A tryptophan stands out at this site on the conserved repeat domain protein from Saprospira grandis. It sits beside an arginine in a loop, next to a stretch of strand surface. The binder is a nanobody, numbered sequentially along its chain rather than by an antibody scheme.

Target sequence: MQDSSIVVKMEKPRNAAAPTAFTPNNDGNNDRFFIQGDEKVEQVLVFRVYDRWGELVYEGVDLDPNDPQQGWDGSFKGKPMNSGVYAWYAEVLYIDGETAVIKGAVNLLR

Starting nanobody: QVQLQESGGGLVQAGGSLRLSCAASGNIDDYIVLGWYRQAPGKEREFVAAITNTGGPDYADSVKGRFTISRDNAKNTVYLQMNSLKPEDTAVYYCASILSGYWGQGTQVTVSS

Structure prediction before any mutation:
């Protein structure tokens, strides 16, 4: 009798992402917008946020994932940005040495 | 290569409706946030509405309640339904991709009193 248990090898995707909304109102919850990742994400090489006009309102370089202090607080040049839709871009380094570009959008809610 | 093509503009009486379309070609990843902007003669270009790839809309105060932005990701197309049009809505309307910085060539909307 042949034991033919088929092992399907599934490599888990390397997951880096960001939330679709945050509330930078200084209540201690969702005040910062940052890149989150699983254990395979080593570093966020660049993280940029753009307003509705395509103007850069945040840039971080060589950031740690999952660190709220290494993220955007919803301000630009000392002023809180308006509620609305913002676009973001990140380049992520994985533990295997490969990089990827990820992009998304976030609603800033006040 | 990314291209944005607007359509649906025209002449309409005040109180009327138009539906604008923006067909996007190329890499879908360049269309995370698509928006509509407008420019009337002698005025600066202004924001009208934007929508994310997950359907989150954002509107200028001047159009809230009258305009609706929507998105069909299968067709890679964004729509702007414009109701209760006013002469002040007369402008060239542009579709743009926020992250990639691409702009369409524009479509004229003229609202007669």
């Amino acid at each position: 009798m042949q034991d033919s248990s088929i092992v399907v090898k599934m490599e888990k995707p390397r997951n880096a992402a960001a939330p679709t909304a945050f509330t930078p109102n200084n209540d201690g919850n969702n005040d910062r917008f940052f890149i989150q990742g699983d254990e395979k994400v080593e570093q966020v090489l660049v993280f940029r946020v753009y307003d509705r006009w395509g103007e850069l309102v945040y840039e971080g370089v060589d950031l740690d994932p999952n660190d709220p202090q290494q993220g955007w607080d919803g301000s630009f040049k000392g002023k809180p940005m308006n509620s609305g839709v913002y676009a973001w871009y990140a380049e992520v380094l994985y533990i295997d040495g490969e990089t990827a570009v990820i992009k998304g959008a976030v609603n800033l809610l006040r | 290569q990314v291209q944005l093509q607007e359509s649906g503009g025209g002449l309409v009486q005040a109180g009327g409706s138009l539906r604008l379309s923006c067909a996007a070609s190329g890499n879908i990843d360049d269309y995370i946030v698509l928006g509509w902007y407008r420019q009337a003669p002698g005025k600066e270009r202004e924001f009208v509405a934007a929508i994310t790839n997950t359907g989150g809309p954002d509107y200028a105060d001047s159009v809230k309640g009258r305009f609706t932005i929507s998105r069909d990701n299968a067709k890679n197309t964004v729509y702007l339904q414009m109701n209760s049009l006013k002469p002040e809505d007369t402008a060239v309307y542009y579709c743009a991709s926020i992250l990639s910085g691409y702009w369409g060539q524009g479509t004229q909307v003229t609202v007669s009193s």

Nothing here is measured: every structure and every effect on binding is a computed prediction.

At the start, the nanobody's framework residues Y37 and F47 meet that loop at target R52 and W53, while its CDRs reach target strand residues including V85, A87 and K103. Each mutant is compared with the parent sequence, the best design so far.

## D58Q

What happens when CDR2 trades an aspartate for a longer, neutral glutamine in D58Q?

Result: The mutation is predicted to diminish binding sharply. Binder D58 forms a salt bridge with target R52, lies against G84 and V85, and hydrogen-bonds to the V85 backbone. The mutant has no reliable placement on the target, plausibly because glutamine cannot supply the charge.

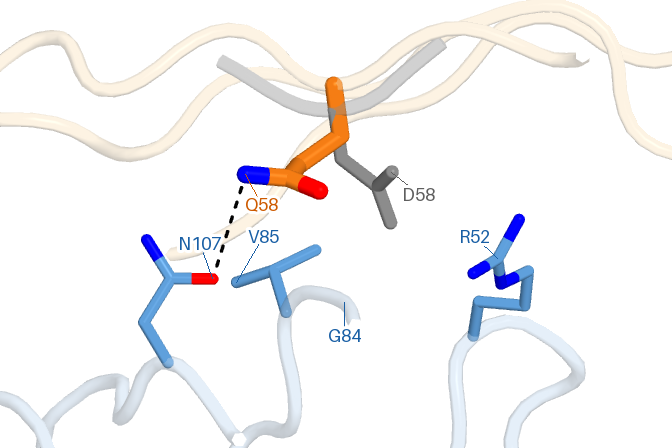
D58Q near target R52, G84 and V85, with the old side chain gray, the new one orange and target residues blue. Throughout, dashed lines are the polar contacts of just the one model drawn; the description keeps to bonds found in a majority of the models.

## I98M

Can flexible methionine stand in for branched isoleucine in CDR3, as I98M?

Result: Predicted binding diminishes. Both side chains rest against target R52, so the contacts do not explain the difference. Isoleucine's stiffer shape may fit better.

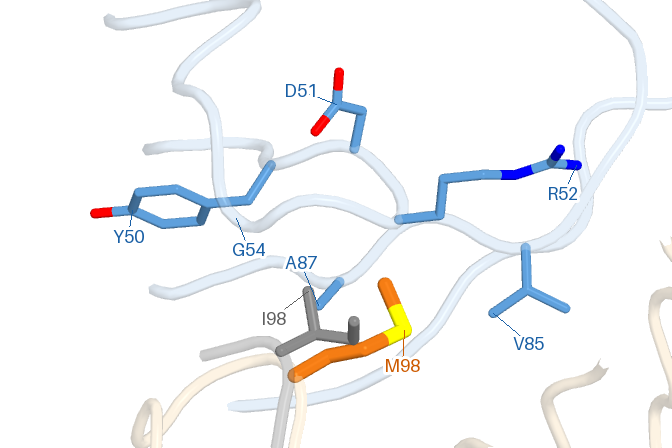
I98M with target Y50, D51, R52 and G54.

## D29S

What does D29S do by removing a negative charge from CDR1?

Result: Predicted binding stays about level. Neither residue touches the target consistently, which probably explains the indifference. The parent sequence keeps D29.

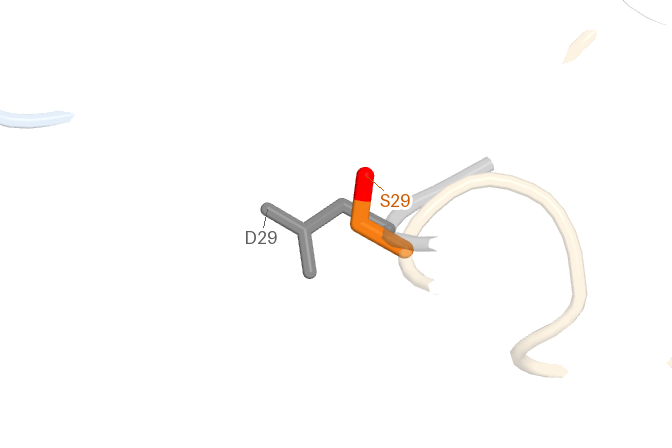
D29S, with no target residue close enough to draw.

## P57R

How does CDR2 respond when P57R replaces a rigid proline with arginine?

Result: This mutation is predicted to boost binding. Proline and arginine each only graze target V85, so no new contact accounts for the gain. Removing proline may let the backbone settle differently beside binder D58. P57R joins the parent sequence.

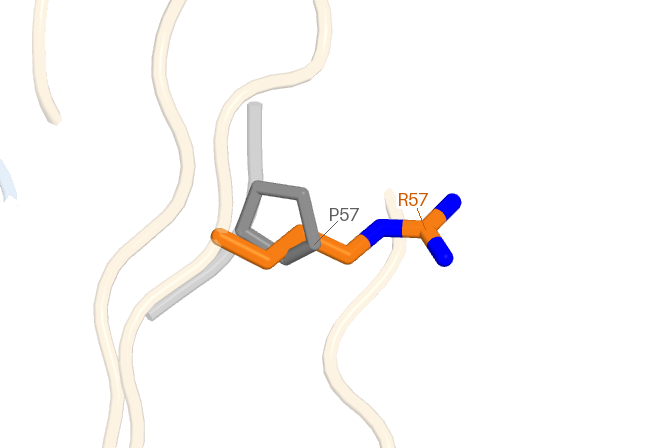
P57R, with no target residue near enough to show.

## V33A

What follows from trimming a CDR1 valine to alanine with V33A?

Result: Little changes in predicted binding. In the current parent sequence, V33 touches target A87, whereas alanine makes no lasting contact. Valine apparently contributes little, though it stays in place.

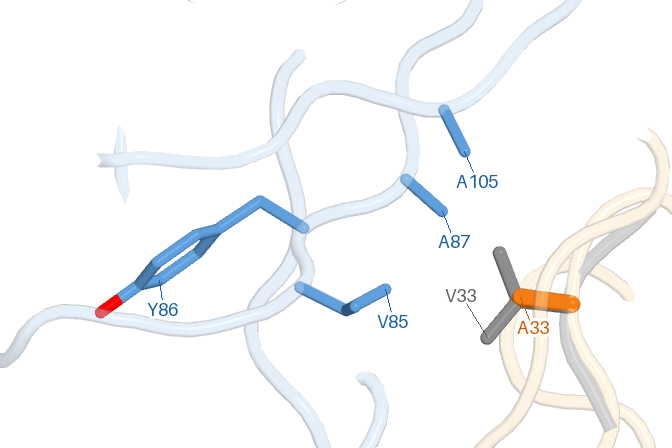
V33A with target V85, Y86, A87 and A105.

## V33F

What if the same position takes an aromatic ring, through V33F?

Result: The prediction is a boost in binding. Phenylalanine keeps the contact with target A87 and adds R52, V85 and Y86. Its broad face seems to bridge strand and loop in a way that valine cannot. V33F is carried forward.

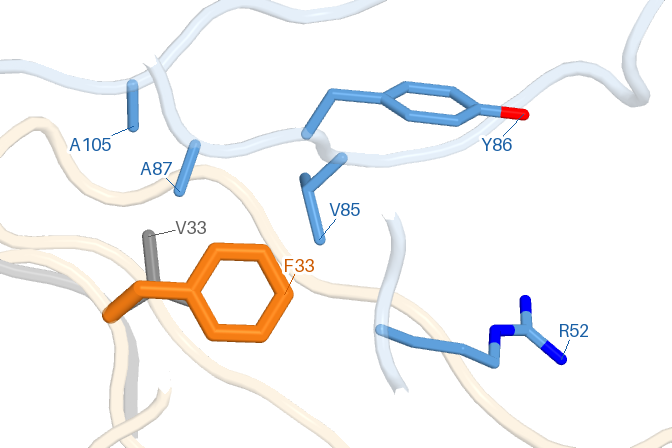
V33F with target R52, V85, Y86 and A87.

## I98T

Can threonine, branched like isoleucine but smaller and polar, serve in CDR3 as I98T?

Result: Binding is predicted to diminish greatly. Binder I98 now lies against target R52 and W53. Threonine keeps W53 but exchanges the R52 packing for a hydrogen bond to that residue's backbone. Elsewhere, binder F33 loses target A87 and binder L99 loses target K103, suggesting that position 98 helps seat other parts of the interface.

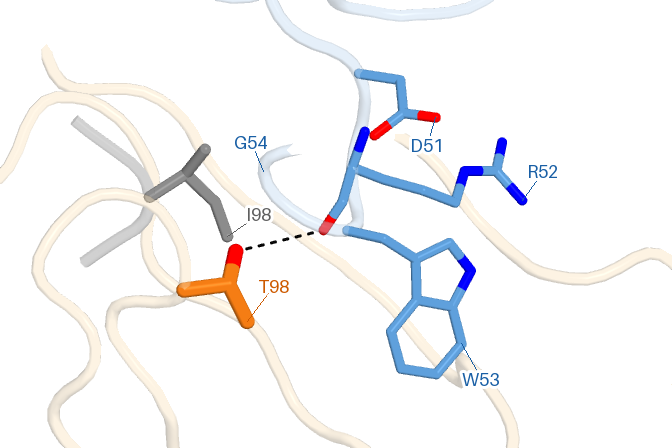
I98T with target D51, R52, W53 and G54.

## F33Y

What does a hydroxyl on the CDR1 ring do in F33Y?

Result: A boost in binding is predicted. Tyrosine retains the contacts with target R52, V85, Y86 and A87, and adds a hydrogen bond to the V85 backbone. The likely advantage is a polar link gained with no loss of packing. The parent sequence now carries Y33 and R57.

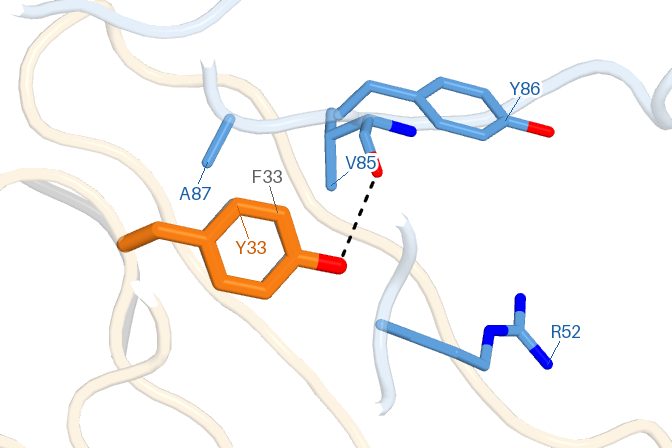
F33Y with target R52, V85, Y86 and A87.

## L99V

How does CDR3 fare when L99V shortens a leucine but keeps it nonpolar?

Result: Predicted binding diminishes steeply. Leucine nestles against target Y50, A87 and K103, while valine only skims A87. Framework R45 of the binder also loses its contact with target W53. Nonpolar character seems insufficient without leucine's reach and shape.

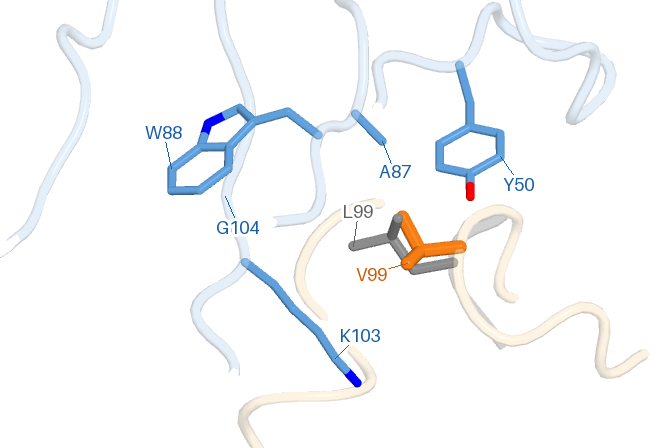
L99V with target Y50, A87 and K103.

## I98Q

What does a long, polar side chain bring to CDR3 in I98Q?

Result: It is predicted to diminish binding. Glutamine covers target R52, W53 and G54, as isoleucine does in this parent sequence, and adds hydrogen bonds to the R52 and G54 backbones. However, binder Y33 loses target R52 and binder L99 loses target Y50. The new bonds apparently fail to repay the disturbed packing.

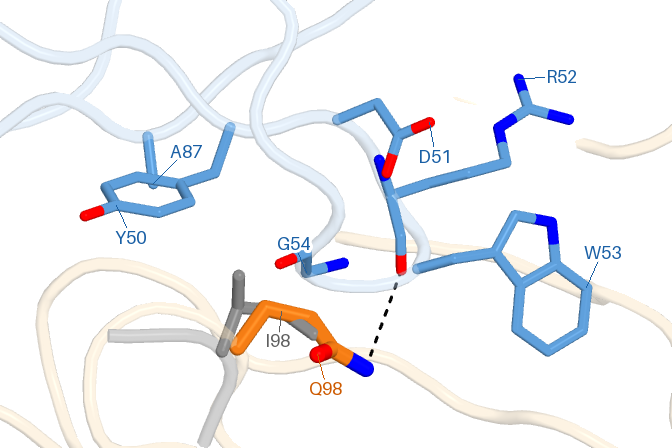
I98Q with target R52, W53 and G54.

## I98A

Is a lone methyl group enough at this CDR3 position, as in I98A?

Result: The mutation is expected to diminish binding severely. Of isoleucine's partners, target R52, W53 and G54, alanine keeps only W53. It is probably too small to fill the space against the loop.

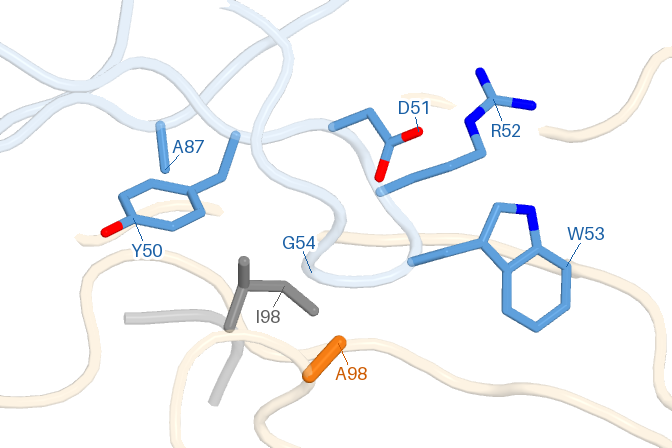
I98A with target Y50, R52, W53 and G54.

## R57S

What happens when R57S swaps the CDR2 arginine for a small, neutral serine?

Result: Predicted binding holds roughly steady. Serine, like arginine, just brushes target V85. The earlier gain therefore seems to need neither arginine's charge nor its length. R57 remains in the parent sequence.

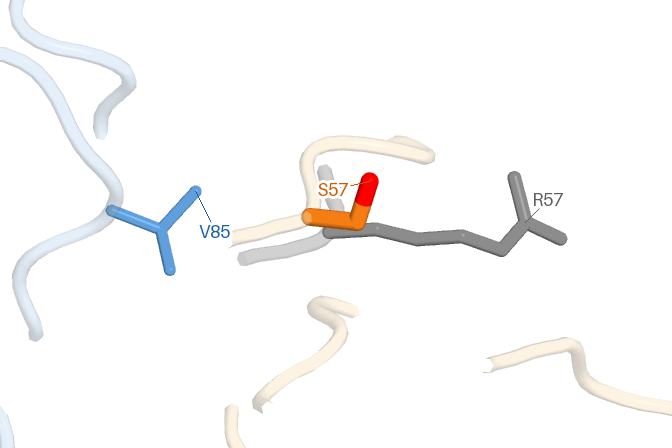
R57S with target V85.

## I98S

And how does serine fare in CDR3, as I98S?

Result: The mutant shows greatly diminished binding in the prediction. Isoleucine lies along target R52, W53 and G54, but with serine no dependable arrangement emerges. Threonine, alanine and serine all incur large penalties here, and the longer methionine and glutamine milder ones. Bulk appears to matter, with isoleucine's shape preferred.

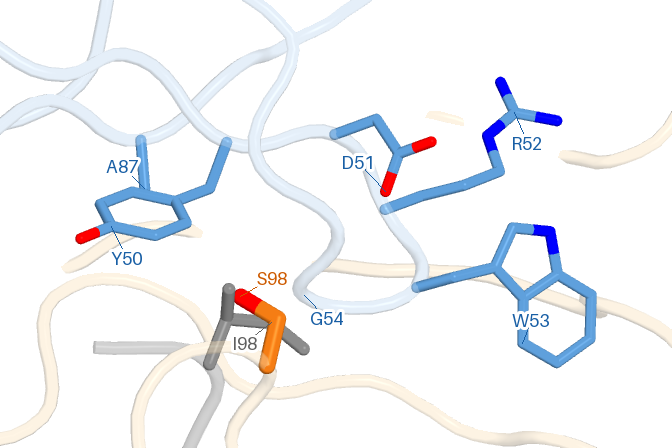
I98S with target D51, R52, W53 and G54.

## L99D

What does a negative charge do in CDR3 when L99D introduces aspartate?

Result: L99D is predicted to diminish binding. Leucine's contacts with target Y50, A87 and K103 disappear, and aspartate finds no stable partner, not even the lysine. Lost nonpolar packing is the likely cost, although the contacts do not explain why valine fares worse still.

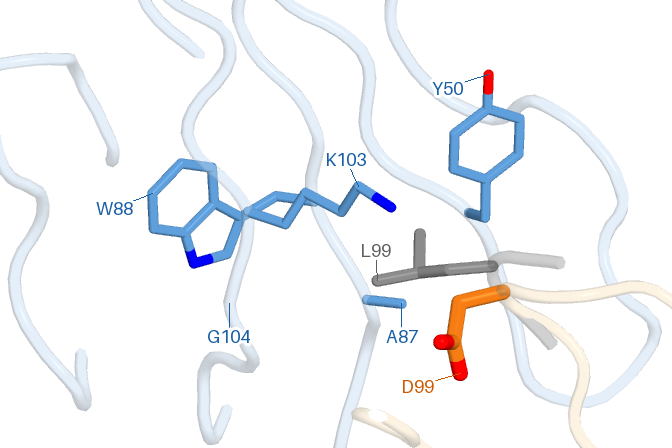
L99D with target Y50, A87 and K103.

## Y33I

Can a branched aliphatic side chain replace the CDR1 tyrosine, through Y33I?

Result: Modelled binding diminishes substantially. Isoleucine keeps target V85, Y86 and A87 and gains A105, but gives up R52 and the hydrogen bond to the V85 backbone. Binder Y37 also stops packing against target R52. Among the residues tried at position 33, only the aromatic ones reach that arginine, which may explain their advantage.

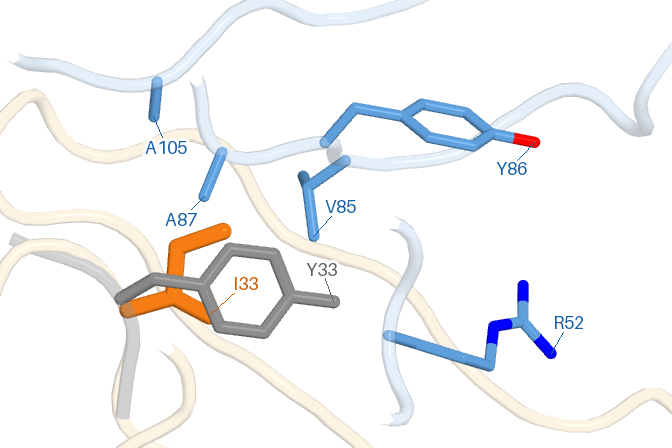
Y33I with target R52, V85, Y86, A87 and A105.

## R57V

What comes of a nonpolar valine in CDR2, with R57V?

Result: Predicted binding is essentially unchanged, and the contact with target V85 remains marginal. Since arginine, serine and valine perform alike, the benefit at this position probably comes from losing proline. The parent sequence keeps R57.

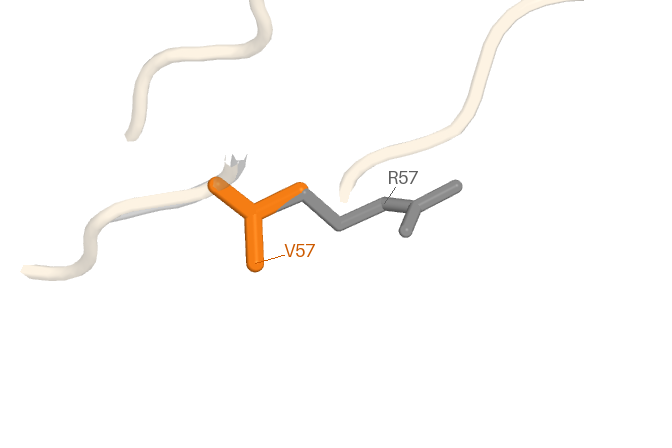
R57V, with no target residue within drawing range.

## T52R

What happens when T52R replaces the binder's CDR2 threonine with a long, charged arginine?

Result: The mutation is predicted to diminish binding drastically. Binder T52 sits against target V85 and A105, whereas the mutant cannot be positioned with any certainty. Arginine may be too bulky or too charged for this small nonpolar patch.

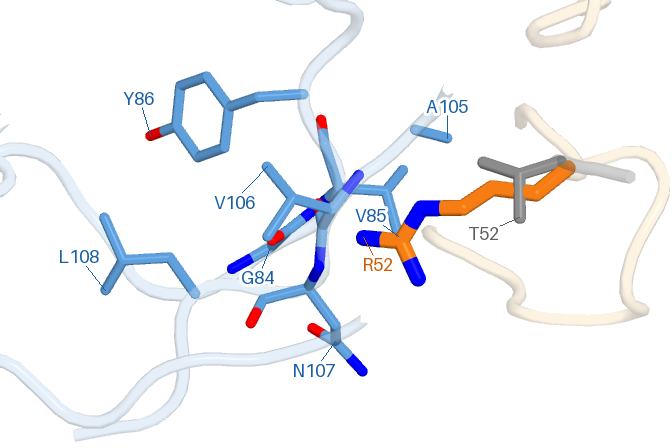
T52R laid onto the pose of the parent sequence, with target G84, V85, A105 and N107.

## The design and its target

The best design carries P57R and V33Y, the latter reached by way of phenylalanine. Its interface is modelled with confidence, and its predicted binding is far better than that of the starting nanobody.

Final nanobody: QVQLQESGGGLVQAGGSLRLSCAASGNIDDYIYLGWYRQAPGKEREFVAAITNTGGRDYADSVKGRFTISRDNAKNTVYLQMNSLKPEDTAVYYCASILSGYWGQGTQVTVSS

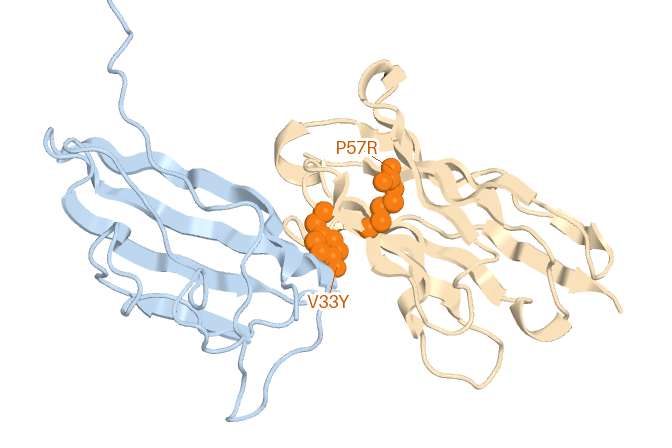
The final complex, with the target pale blue, the binder pale orange and side chains that differ from the start as orange spheres.

The predictions favor a binder that encloses target R52 and W53 while covering the neighboring strands. At binder position 58, they favor aspartate, which pairs with target R52 and bonds to the V85 backbone. Position 33 does best with an aromatic ring spanning loop and strand, especially tyrosine with its own bond to that backbone.

In CDR3, the preference is for well-fitted nonpolar bulk: I98 against target R52, W53 and G54, and L99 against target Y50, A87 and K103. Compact binder T52 suits target V85 and A105. Binder Y37, R45 and F47 also line the target loop, and binder I32 covers target K103, G104 and A105, but these positions are untested.

Binder position 29 tolerates serine, and position 57 accepts varied side chains in place of proline. The predictions argue against neutralizing D58, putting arginine at binder position 52, shrinking I98 or L99, or accepting extra hydrogen bonds at the expense of packing.